Scientist: The target is an Lrp/AsnC family transcriptional regulator from Rhodocyclales: MKHLDDLDLTILELLQRDGRLSKSRLAEALGISEAACWRRVKRLEDEQYILGYQAIVNRAKLDLDVVAFVQVRLANHKGSEPKDFERAVVDEPRIMGAHNITGATDYLLHVVDRSLSSYGSFVSERLRQFPGVRSMNSFLMLRRIKYSRVLTKAMIRGEE

The starting minibinder is: SQALPNVIIALSAIAQKAAKGKIPADEVARELKEAGVDSLSKDDKKGLRLLFENEARFDNLSEDAKKAVLDALQ

The predicted pose of the binder on its target:
């Protein structure tokens, strides 16, 4: 595996916090030239350490008021049902995330919807009808305390 | 304004109690009323009713207790 130096890790941390940070501001923060900074950023992109840049959108201002975490258990773990279920999940835009997990439940879904009534209909008319669903439980988010996607330098180096 | 979160919490507590033993239908009705179920909008009641009917965590409720939930969410 190619190593990343301290400047590379600092670039990753800064850009994860502000992806619109200009090259001049980033270079200034690192104490290097703009040309050197640009070469490092391009290499991080080309080597897929940086997969892309996305806007963070305020869900609540767009009246997407429901966030649910859904436990799903399939009736049968053999044959085509797990693949058919996963395909239905991938094709459903209201499912923001889906994880095959250990324990008593097979999948944990992250769902966003406009209202509780819309979400209830979505459960009964779509999710419950996905291939192989034996049981499901929704856990409605009451308040979001923390949601961070930042991978810090300390985490990467294994430091406390 | 707090009724919806309080009713959601009450339903979760009802499911937890039913998983540990029986919960009487009159206790279910009282808990939901105390949480403010009567002040919920028609749409919120519909959403909760649809979730209640489709989620396994309520399977342990007696038929009378299930009826109490559905009656409260009419």

All structures here, and all verdicts on whether an edit helps or harms binding, are computed rather than measured.

Do the binder edits L to Y at position 50 and L to Q at position 51 improve binding?

Colleague: No, predicted binding is far worse. In helix 3, L50 rests against target G120, and L51 nestles among target Y119, G120, V123 and L140. The variant has no reliable placement. Polar glutamine may suit that greasy patch poorly, or tyrosine may crowd it. We keep the starting sequence as the working design.

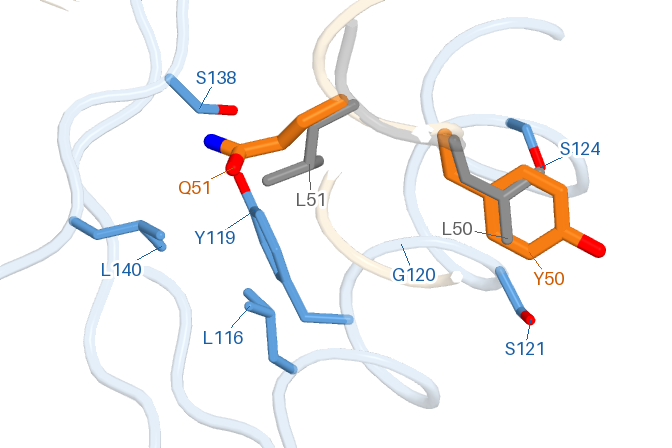
L to Y at 50 and L to Q at 51 near target Y119, G120 and L140, with old side chains gray, new ones orange and target residues blue. These views use one predicted model apiece and draw its polar contacts as dashes; the text follows the consensus of the predictions, so the two can differ.

Scientist: With L to S at position 4 and L to K at position 48, is the binder a weaker or stronger partner?

Colleague: Much weaker, the prediction says. Both leucines, from helices 1 and 3, cover target L116, and the variant finds no dependable pose. Small serine and charged lysine probably make poor hydrophobic cover, so the leucines stay.

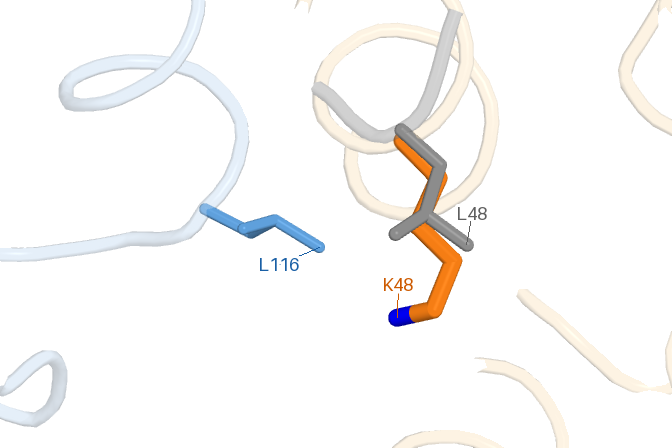
L to K at 48, beside target L116.

Scientist: Does it lose affinity with P to V at position 5 and A to T at position 65?

Colleague: No, predicted affinity is preserved. In helix 1, valine leans on target L142, which proline only grazes, while position 65 in helix 4 has no lasting contact either way. Neither edit is kept.

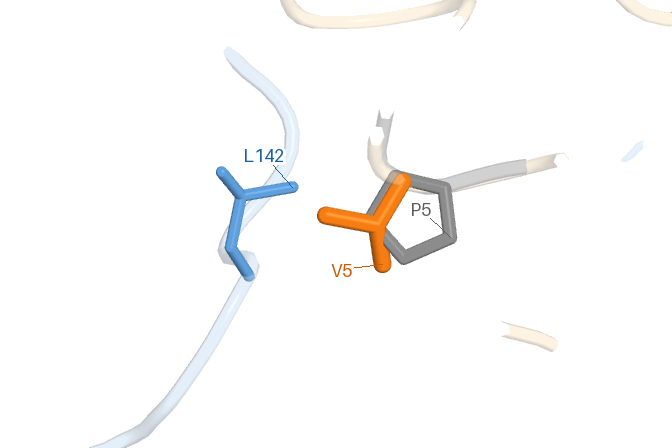
P to V at 5, beside target L142.

Scientist: Do L to I at position 48 and L to N at position 51 improve binding?

Colleague: No, modelled binding is far worse. The leucines meet target L116 and the patch around Y119, whereas the variant cannot be placed with confidence. Burying asparagine's polar amide is a plausible cost, though isoleucine's branching could also matter. Both are dropped.

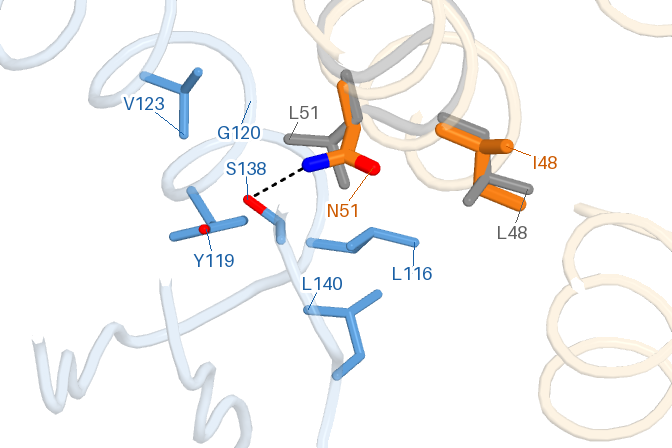
L to I at 48 and L to N at 51, near target L116, Y119 and L140.

Scientist: Is the variant with P to T at position 5 and V to I at position 28 weaker or stronger?

Colleague: Apparently neither, by the prediction. Like valine, threonine reaches target L142 better than proline without evident benefit. Position 28, in helix 2, stays out of the interface. The working design is unchanged.

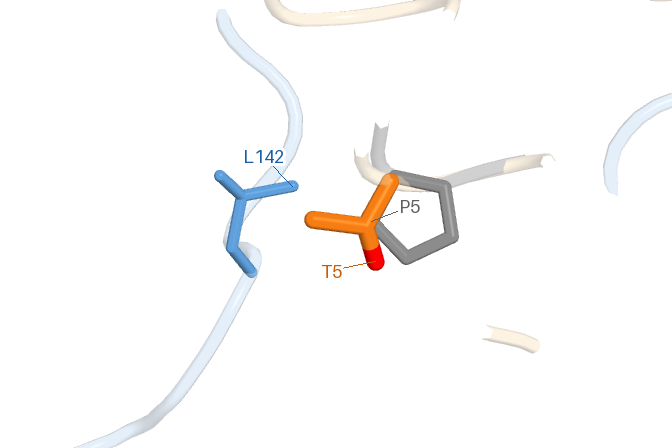
P to T at 5, beside target L142.

Scientist: Is affinity lost with E to D at position 55 and A to E at position 56?

Colleague: No, predicted affinity rises. These loop residues run along a target strand. Like alanine, E56 hydrogen-bonds through its backbone to target M136 and N137, but it adds a salt bridge to target R73 and side-chain hydrogen bonds to target S135 and N137. The shorter D55 gives up the bond to target S138's side chain while keeping the one to its backbone. Binder R57 also gains contact with target F139. The new polar network may explain the gain, though the edits come as a pair. Both enter the working design.

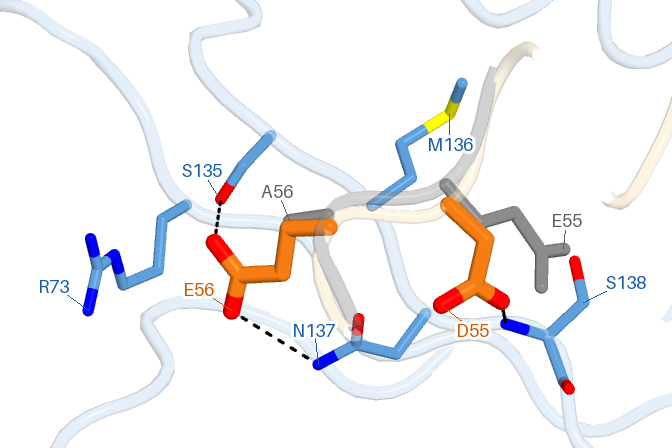
E to D at 55 and A to E at 56, with target R73 and S135 through S138.

Scientist: Do D to E at position 44 and R to H at position 57 improve binding?

Colleague: No, computed binding is far worse. Position 44, in helix 3, still just brushes target L116. In the loop, histidine retains arginine's hydrogen bonds to target N137 and S138 and its contact with F139. The contacts don't explain the loss, and neither edit stays.

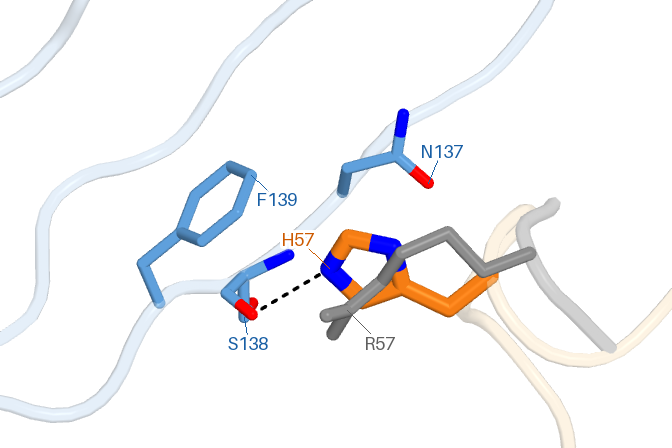
R to H at 57, with target N137, S138 and F139.

Scientist: Do I to Y at position 8 and N to F at position 54 make a weaker or stronger partner?

Colleague: Far weaker, the model suggests. I8 in helix 1 fits against target L140 and L142, and N54 in helix 3 against target V123 and S124. No convincing pose emerges with the aromatic rings, perhaps because one or both are too bulky. We discard them.

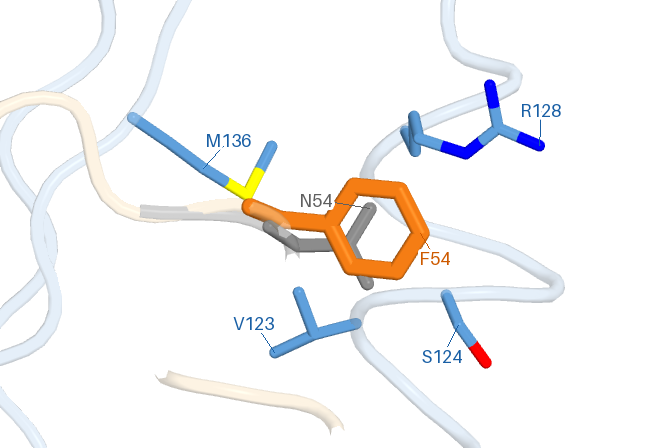
N to F at 54, near target V123, S124, R128 and M136.

Scientist: Does the binder lose affinity with D to N at position 44 and L to I at position 51?

Colleague: No, it is predicted to gain affinity. Isoleucine keeps leucine's contacts with target Y119 and L140, trading G120 and V123 for L116. Unlike the glutamine and asparagine tried at 51, it stays hydrophobic, and its branching may fit better. N44 sheds a negative charge but still only skims target L116. The credit can't be divided, and both carry forward.

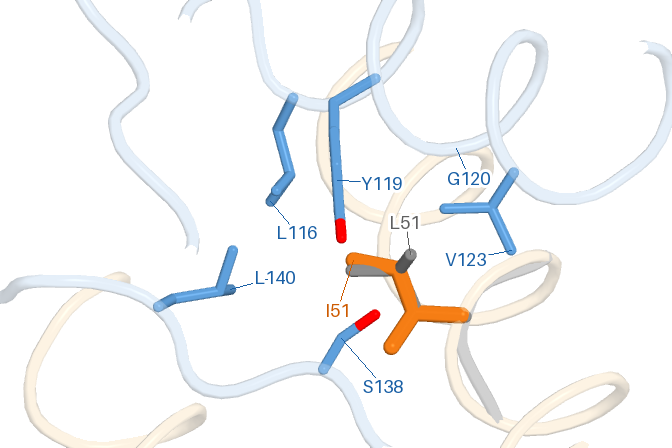
L to I at 51, among target L116, Y119, G120, V123 and L140.

Scientist: Does K to Q at position 42 improve binding?

Colleague: No, it's roughly neutral in the prediction. Neither residue at this helix 3 position engages the target steadily, so the charge probably matters little. Lysine stays.

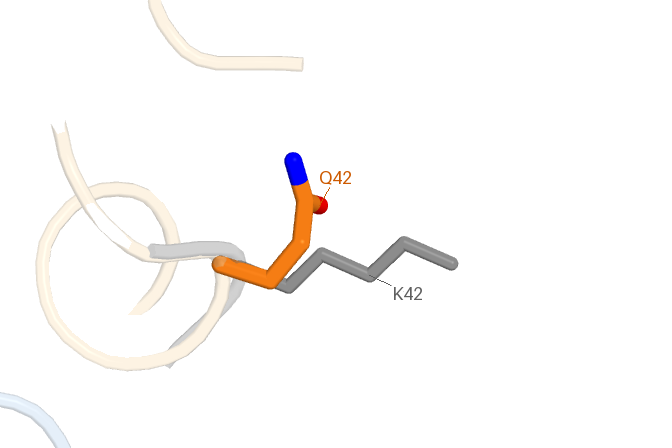
K to Q at 42, with no target residue close enough to draw.

Scientist: Is the variant with D to P at position 43 weaker or stronger?

Colleague: Neither, as modelled. Both residues make only glancing contact with target S117. Proline is often tolerated near the start of a helix, as it seems to be here in helix 3, but we keep aspartate.

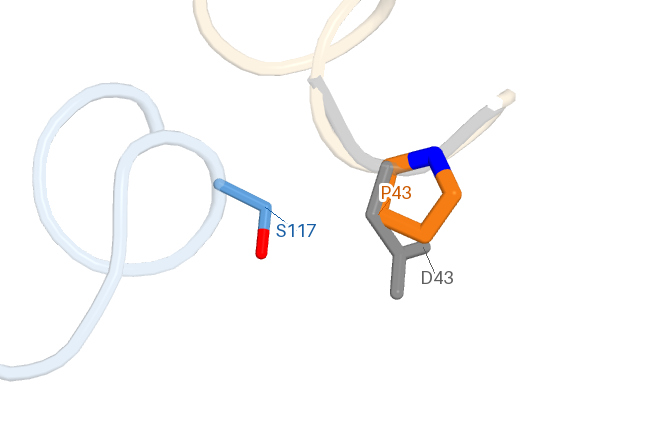
D to P at 43, beside target S117.

Scientist: Does L to N at position 48 cost affinity?

Colleague: Yes, much of the predicted affinity is lost. Asparagine hardly reaches target L116, where leucine sits snugly, and binder L4 loses its contact with L116 too. This lone edit suggests that L48 anchors a small hydrophobic cluster, so leucine remains.

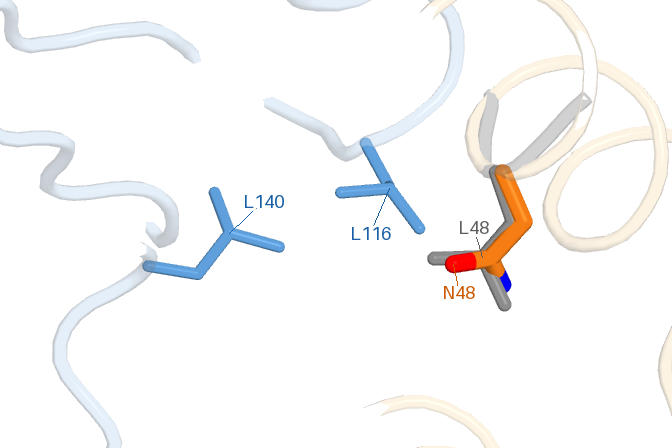
L to N at 48, near target L116 and L140.

Scientist: Does R to K at position 57 improve binding?

Colleague: Yes, predicted binding improves. Lysine preserves the positive charge and the hydrogen bonds to target N137 and the S138 backbone, while losing contact with F139. Binder D55 now rests against target S138, and binder E56 gains hydrogen bonding to N137. The slimmer side chain may let the loop seat better. K57 joins the working design.

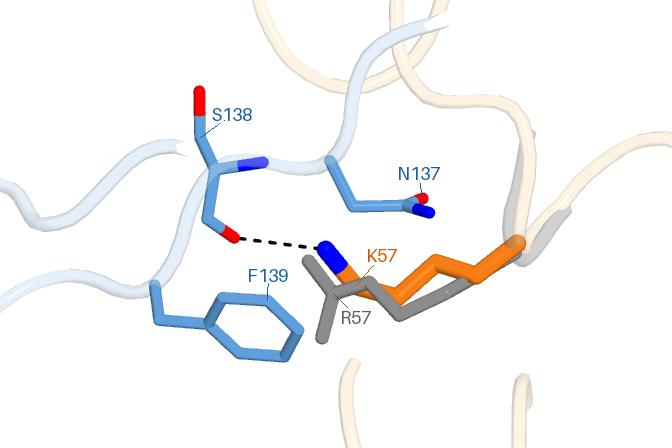
R to K at 57, with target N137, S138 and F139.

Scientist: Does D to E at position 64 make a weaker or stronger partner?

Colleague: Apparently neither, in the calculation. This helix 4 position keeps its charge and has no regular target contact with either residue. Aspartate is retained.

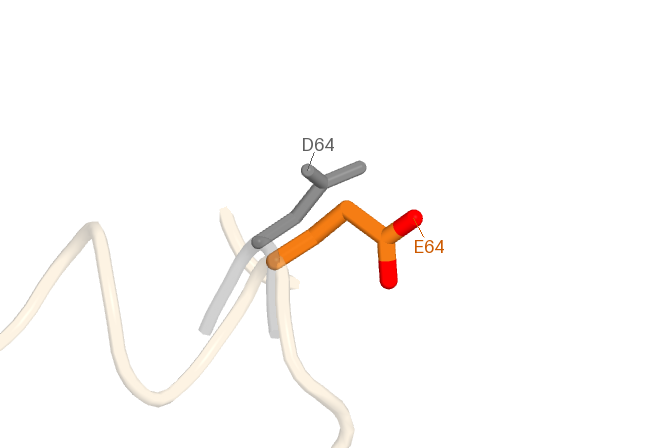
D to E at 64, with no target residue near enough to show.

Scientist: Is affinity lost with D to V at position 55 and K to L at position 57?

Colleague: Yes, predicted affinity falls sharply. D55 and K57 both hydrogen-bond to target S138's backbone, which hydrocarbon side chains cannot do. Valine lies against target M136 and N137, and leucine keeps only the backbone bond to N137. Binder N54 also leaves target V123, while binder L50 picks up target S121. The missing hydrogen bonds are the likely cost, and both edits are dropped.

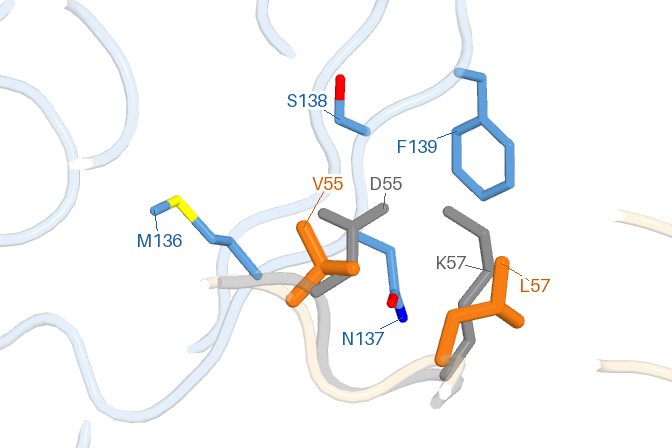
D to V at 55 and K to L at 57, along target M136 through F139.

Scientist: Do L to E at position 48 and I to K at position 51 improve binding?

Colleague: No, binding is expected to be far worse. L48 covers target L116, and I51 meets target Y119 and L140. With charges there, no trustworthy pose remains, probably because burying them against nonpolar surface is costly. Neither is adopted.

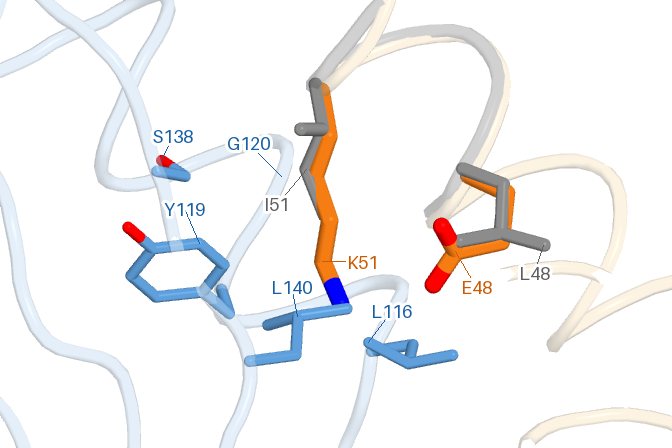
L to E at 48 and I to K at 51, laid onto the working design's pose near target L116, Y119 and L140.

Scientist: Which design is best overall?

Colleague: The working design with N44, I51, D55, E56 and K57, which has a confidently modelled interface and far better predicted binding than the start: SQALPNVIIALSAIAQKAAKGKIPADEVARELKEAGVDSLSKDNKKGLRLIFENDEKFDNLSEDAKKAVLDALQ

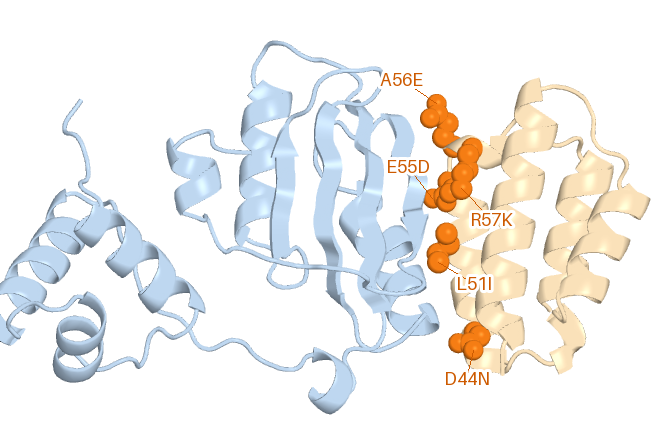
The final complex, with the target pale blue, the binder pale orange and side chains that differ from the start as orange spheres.

Scientist: So what does this target want from a binder?

Colleague: The predictions favor hydrophobic cover beside a polar loop. Aliphatic side chains suit the cover: binder L4 and L48 against target L116, I8 and I9 against L142, L50 over G120, and I51 against Y119 and L140.

In the loop, they favor D55 and K57 hydrogen-bonding to the backbone of target S138, and E56 pairing with target R73 while its backbone bonds to M136 and N137. Peripheral binder positions 5, 28, 42, 43, 64 and 65 tolerate the edits tried.

The clearest thing to avoid is losing the hydrophobic side chain at binder position 48. Judging only from paired edits, the predictions also disfavor polar or charged residues at 4 and 51, aromatic rings at 8, 50 and 54, histidine at 57, and greasy replacements at 55 and 57.